The target is a phage gp6-like head-tail connector protein from Bacillota.

Target sequence: MLTIEEVKQYLHLDSDAEDDYLRILILLAGEMCENYTRLAMPDELPESYKQAMLVCIGYFFEQRDGTKNGVPSIFYTLLRPYRKAAF

Starting nanobody binder, numbered sequentially like the target: EVQLVESGGGLVQAGESLRLSCAASGSISSFGVVGWYRQPPGKQREGVAAIAGGGPTGYAESVKGRFAISKANAKNTVYLQMNSLRPEDTAVYYCKVYTSSGDYWGQGTQVTVSS

A model of the two together, with the target as the first chain:
Amino acid sequence: MLTIEEVKQYLHLDSDAEDDYLRILILLAGEMCENYTRLAMPDELPESYKQAMLVCIGYFFEQRDGTKNGVPSIFYTLLRPYRKAAF
Amino acid sequence: EVQLVESGGGLVQAGESLRLSCAASGSISSFGVVGWYRQPPGKQREGVAAIAGGGPTGYAESVKGRFAISKANAKNTVYLQMNSLRPEDTAVYYCKVYTSSGDYWGQGTQVTVSS
């Protein structure tokens, strides 16, 4: 659903040098979205869901060491409408 | 400079488990993302699992529920627990660390799953 080309466009990358890294960041972002929403990733991503993934990927892409805390709060705000209620 | 050594590969029967280890010469608490990749025979290398410095994990759909990535900072080691192995999991498995000074690949360890 989210393509590596969309990620590259978001990050302003114009080569394949980071492709392996971007592919695993997509896996990370997907799992984080599913964990927060408590639902499997939809086949067709709403734009705000896609934006949440991109924000997450951009955060990890810039965080080249383990010193920074958690993803930006906008990640959760973008995903909240898709979150399954916990009863 | 980071050196990585993978271990734990081998030949197993379908349905069995293996645990891969990736031991680092530097402190893994300073790494950003650590990933496991695999290259099946005659195919392109693909991402399998990732763990971020803060603890979040991610998995390729083909391994979800069967594989688990973890790290032991005190041992400078990242693990990939592989359960319910299938013949299509046969590949050379590589760990990769990404740090502020660059990225580093392990040499790879062969996993072969027979039916």

Each effect described here is judged from a predicted interface, so structures and outcomes alike are computed rather than measured.

Round 1 makes G58L in the binder's CDR2, where glycine grazes target L27, L28 and E31. Predicted binding after G58L is sharply reduced. The variant has no reliable placement on the target, perhaps because leucine cannot fit so close to the helix. The starting design remains the parent sequence.

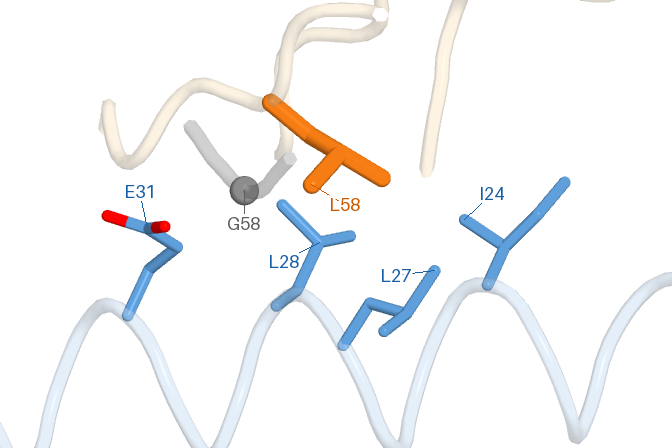
G58L near target I24, L27, L28 and E31, with the old side chain gray, the new one orange and the target's residues blue. Here and below, any dashes link polar atoms that lie close in one sampled model; only those that persist from model to model count as bonds in the text.

Round 2 makes T99F in CDR3, where threonine only brushes target R64. With T99F in the sequence, predicted affinity is about the same. Phenylalanine skims target R64 and D65, apparently finding nothing to bury its ring against, and is not kept.

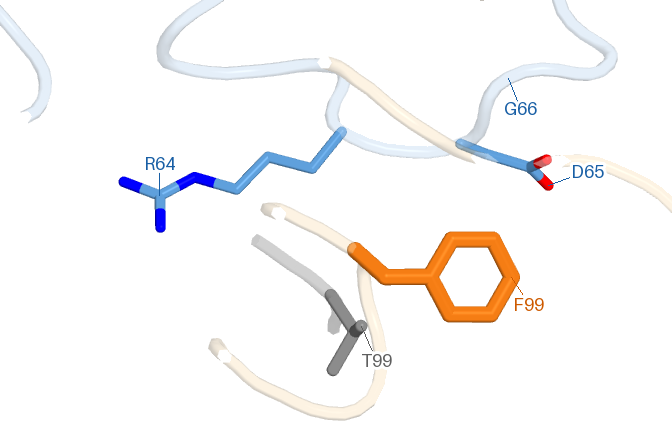
T99F near target R64, D65 and G66.

Round 3 combines F31N, G58A and Y98E. Binder F31, in CDR1, shares a backbone hydrogen bond with target G66, G58 lies by the helix, and Y98, in CDR3, rests against target Y21. The set is expected to weaken binding greatly and is dropped. No convincing complex emerges. Crowding at 58 or a charge replacing the Y98 ring could each be responsible.

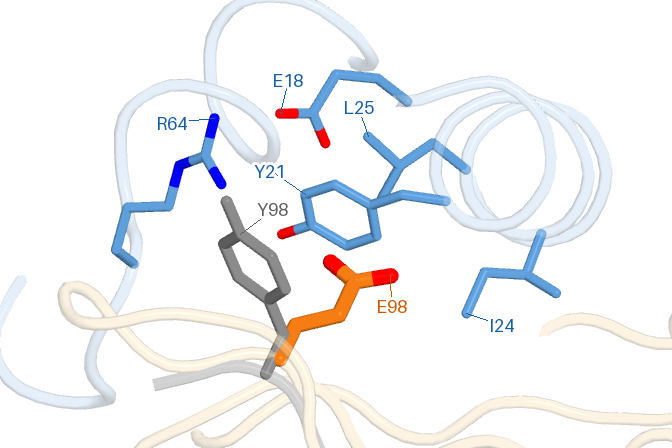
Y98E, overlaid on the parent's pose, near target Y21, I24 and R64.

Round 4 tries F31K, G35D and Y98N. Binder F31 and Y98 meet target G66 and Y21, while G35, in CDR1, just reaches target I24. These substitutions are expected to weaken the complex and are discarded. Binder K31 loses the G66 bond, though G32 gains a backbone bond to target R64, and N98 still meets Y21. Binder D35 now presses on I24 while A50 loses that contact, and a carboxylate is a plausible mismatch for isoleucine.

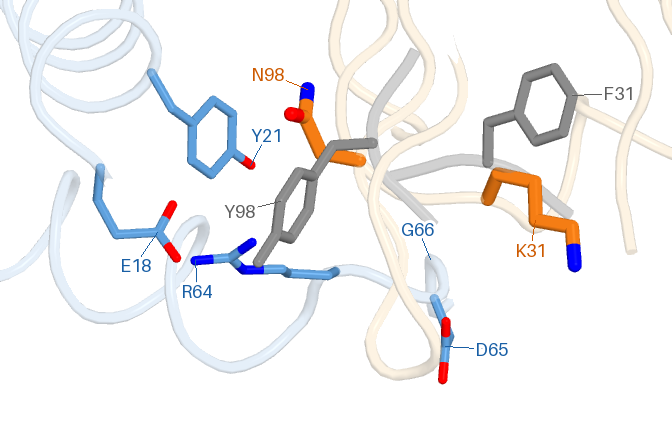
Y98N and F31K near target Y21, R64, D65 and G66.

Round 5 makes G32E in CDR1, where glycine lightly contacts the target loop at R64, D65 and G66. The prediction for G32E is impaired binding, so the parent sequence stands. Glutamate lies against R64 and hydrogen-bonds to the D65 backbone, gains that do not explain the result. Glycine's flexibility may matter more, or the new charge may sit too near D65.

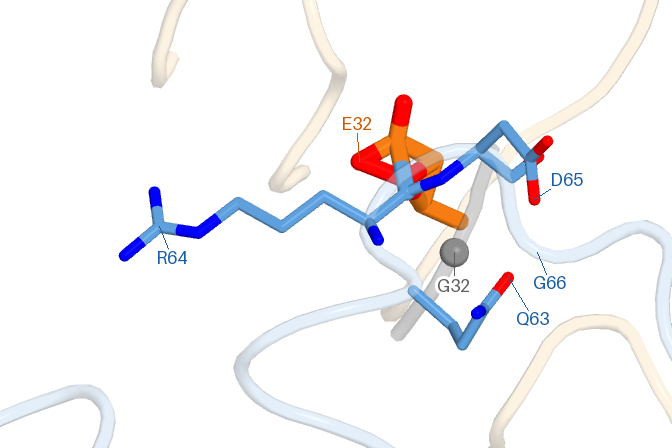
G32E near target R64, D65 and G66.

Round 6 combines F31Y, A52L and G58Q. Binder F31 bonds to target G66, A52 in CDR2 nestles against target L28 and F60, and G58 borders the helix. The trio probably impairs binding severely, by prediction, and is rejected. Its position on the target is uncertain. Enlarging two small residues near L28 may hold the surfaces apart.

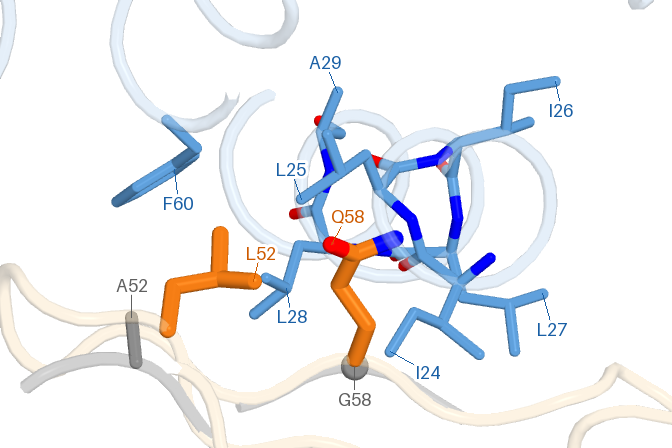
A52L and G58Q, overlaid on the parent's pose, near target L27, L28 and F60.

Round 7 tries V33I, G58H and K96H. Binder V33, in CDR1, sits against target Y21 and L28, G58 grazes the helix, and K96, in CDR3, scarcely reaches target D20. Predicted binding after these substitutions is much reduced, with no dependable pose, and none is kept. All four replacements of G58 so far share this result, which suggests a need for glycine, although only leucine is tested alone.

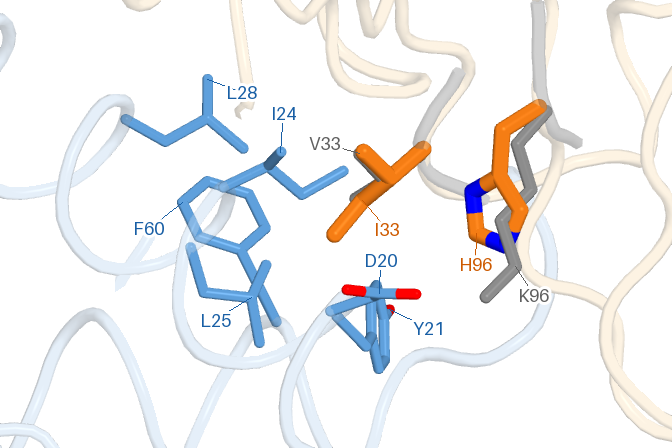
V33I and K96H, overlaid on the parent's pose, near target D20, Y21 and L28.

Round 8 combines V33L, Y98D and S100L. Binder V33 and Y98 both contact target Y21, and S100, in CDR3, pairs its backbone with target R64. Once these are in the sequence, predicted affinity is far lower, and the parent sequence stays. No trustworthy complex is available to interpret, but aspartate would be a poor stand-in for a ring against Y21.

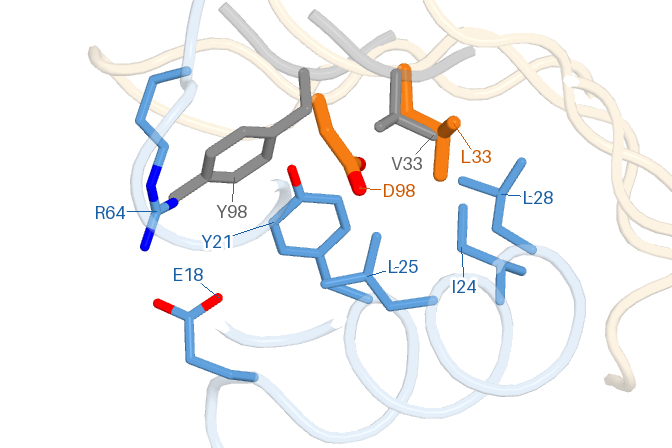
V33L and Y98D, overlaid on the parent's pose, near target Y21, L28 and R64.

Round 9 makes G53N and Y59F in CDR2, along with K96A. The old residues make only glancing contacts: G53 with target G66, Y59 with target L27 and E31, and K96 with target D20. The combination is expected to improve binding and becomes the parent sequence. Binder N53 lies against G66 and hydrogen-bonds to its backbone, F59 makes a backbone bond to E31, and A96 has no lasting contact. Binder G32 also pairs with the target R64 backbone, and W105 settles against D20. The added hydrogen bonds plausibly help, but no single substitution can be credited.

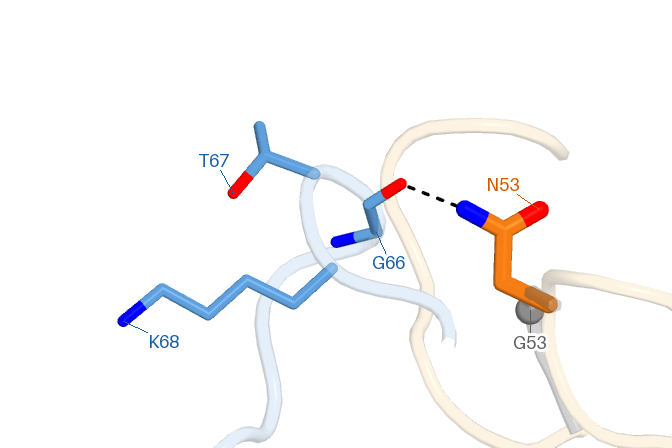
G53N near target G66, T67 and K68.

Round 10 tries V33I, T57V and the reversion F59Y. Binder V33 now contacts target Y21 and F60, T57 in CDR2 brushes target L28 and E31, and F59 bonds to E31. The set is expected to weaken the complex and is not adopted. Binder I33 adds contact with L28 and V57 stays peripheral, while Y59 loses the E31 bond. That loss may outweigh the extra packing.

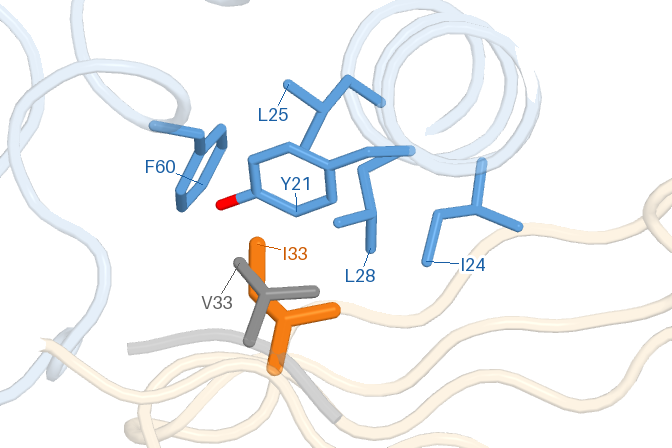
V33I near target Y21, L28 and F60.

Round 11 combines T57D, Y98G and D103S. Binder T57 skims target L28 and E31, Y98 covers target Y21 and I24, and D103, in CDR3, forms a salt bridge with target R64 while lying near the like-charged E18. The prediction is heavily impaired binding, so all three are dropped. Binder S103 hydrogen-bonds to E18 and meets Y21, and V33 reaches target L25. However, the salt bridge, the Y98 packing and the F59 bond to E31 all disappear, likely a greater cost. Binder D57 also brings a negative charge toward E31.

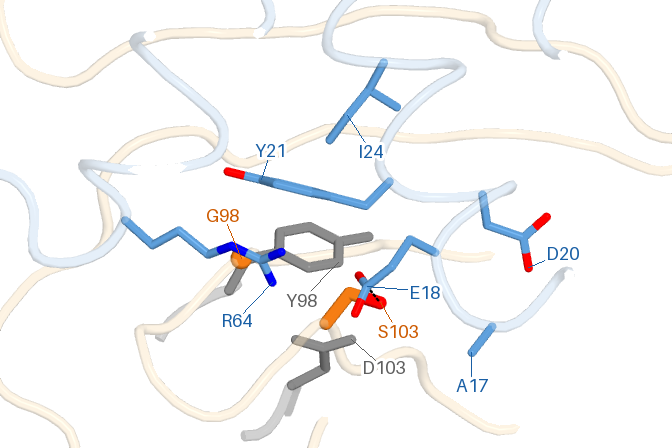
D103S and Y98G near target E18, Y21, I24 and R64.

Round 12 tries G32E with A50Y and G54L in CDR2. Binder G32 pairs with the target R64 backbone, A50 sits against target I24, and G54 has no regular partner. As modelled, the set probably impairs binding greatly, and it is discarded. The binder finds no credible placement. G32E is already unfavorable alone in the earlier parent, and tyrosine may overfill the space at I24.

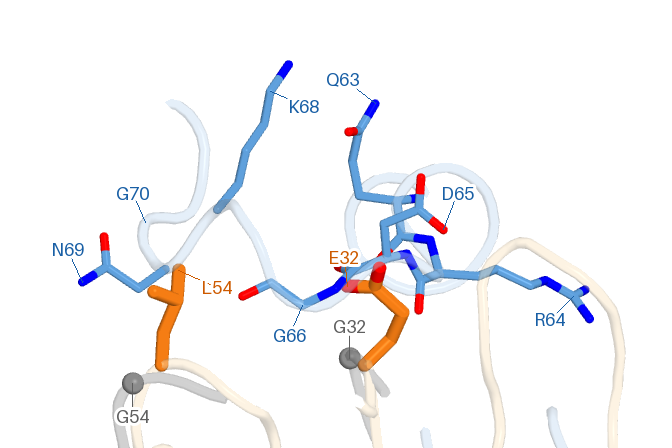
G32E and G54L, overlaid on the parent's pose, near target R64, D65, G66 and K68.

Round 13 isolates A52L, where alanine touches target L28 and F60. Predicted binding after A52L is reduced, and alanine stays. Leucine keeps only the F60 contact, binder V33 shifts from F60 to target I24, and binder F59 loses its E31 bond. The larger side chain seems to push its neighbors out of register.

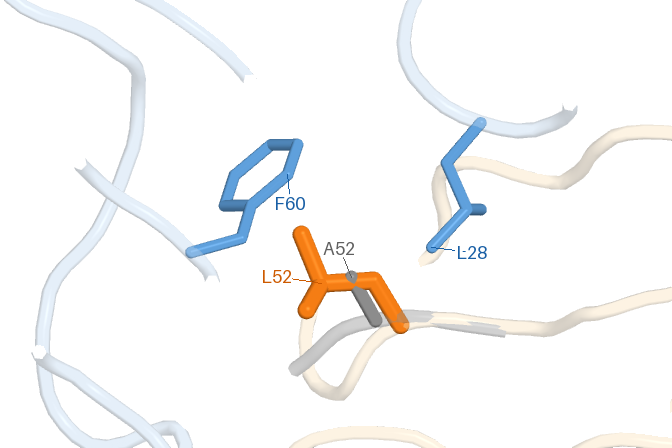
A52L near target L28 and F60.

Round 14 makes F59N, at a residue that bonds to target E31 through the backbone. With F59N in the sequence, predicted affinity is higher, and this becomes the parent sequence. Asparagine retains that bond and adds another to E31, while binder V33 gains target L25 and binder A60 gains target L27. A compact amide probably suits the glutamate better than either aromatic ring.

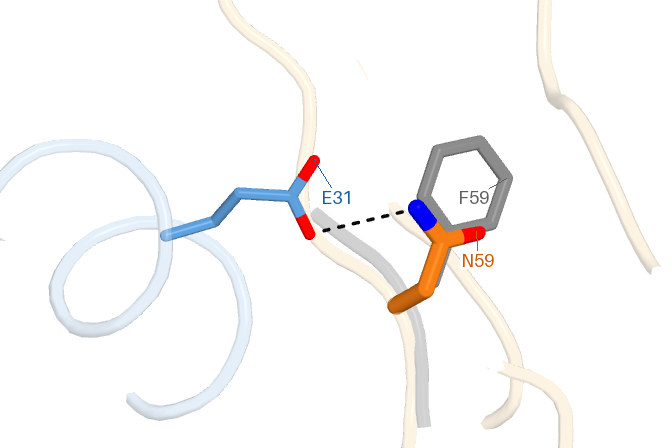
F59N near target E31.

Round 15 combines S30D, the reversion N53G, and P56L. Binder S30, in CDR1, grazes the target loop from R64 to G66, N53 bonds to G66, and P56, in CDR2, rests on target M32. These are expected to weaken binding and are not kept. Binder L56 spreads over target L28, E31, M32 and F60, and A50 gains L28. But D30 has no stable contact, G53 loses the G66 bond, G32 loses its R64 bond, and V33 leaves L25 and F60. The wider packing apparently cannot offset these losses.

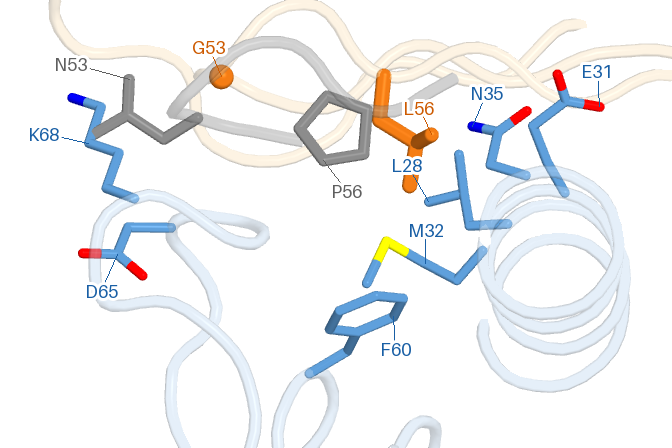
P56L and N53G near target L28, M32, F60 and D65.

Round 16 tries F31M, N53T and P56T. Binder F31 now only brushes the target loop, while N53 holds target G66 and P56 meets target M32. The set is expected to weaken the complex greatly and is rejected. Binder M31 loses contact, T53 bonds to the target D65 backbone instead, and T56 keeps M32. Binder V33 and A50 gain target L28, but V33 leaves F60 and N59 loses both E31 bonds, suggesting that the whole binding face shifts.

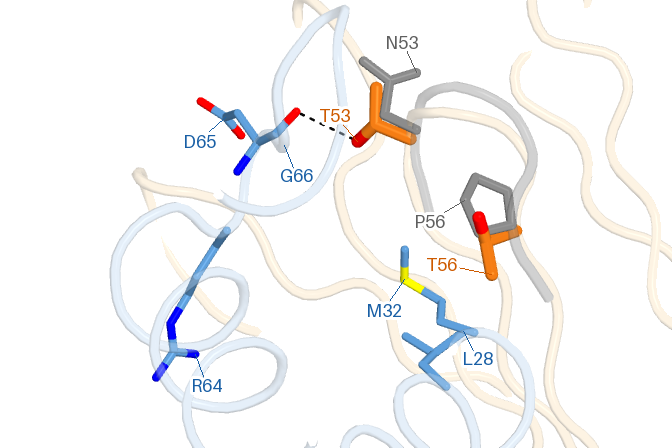
N53T and P56T near target M32, D65 and G66.

The best design comes from round 14 and carries G53N, Y59N and K96A relative to the start. Its modelled interface is confident, and its predicted binding is far better than the starting design's.

Final sequence: EVQLVESGGGLVQAGESLRLSCAASGSISSFGVVGWYRQPPGKQREGVAAIANGGPTGNAESVKGRFAISKANAKNTVYLQMNSLRPEDTAVYYCAVYTSSGDYWGQGTQVTVSS

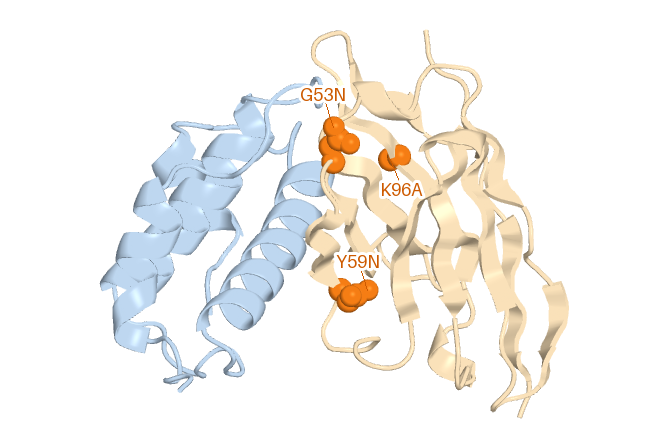
The final complex, with the target pale blue, the binder pale orange and side chains that differ from the start as orange spheres.

The predictions favor a close, compact fit to the target's hydrophobic patch of Y21, I24, L25, L27, L28, M32 and F60. The binder covers it with small nonpolar residues (V33, A50, A52, P56 and A60) and the ring of Y98, with G58 apparently leaving room for the helix.

Around that patch, the predictions favor polar partners. The clearest case is asparagine at binder 59 for target E31. Binder N53 and G32 hydrogen-bond to the target backbone at G66 and R64, and D103 pairs with the R64 charge. In the framework, which no round varies, Y37, R45 and W105 meet target D20, and K64 pairs with target E34.

The predictions argue against added bulk at binder 52 and 58 and glutamate at 32. Less certainly, since these changes come only in combinations, they argue against replacing Y98 or N53. Extra contacts at one position are a poor guide, especially when they cost the hydrogen bonds to target E31 or the R64 to G66 loop.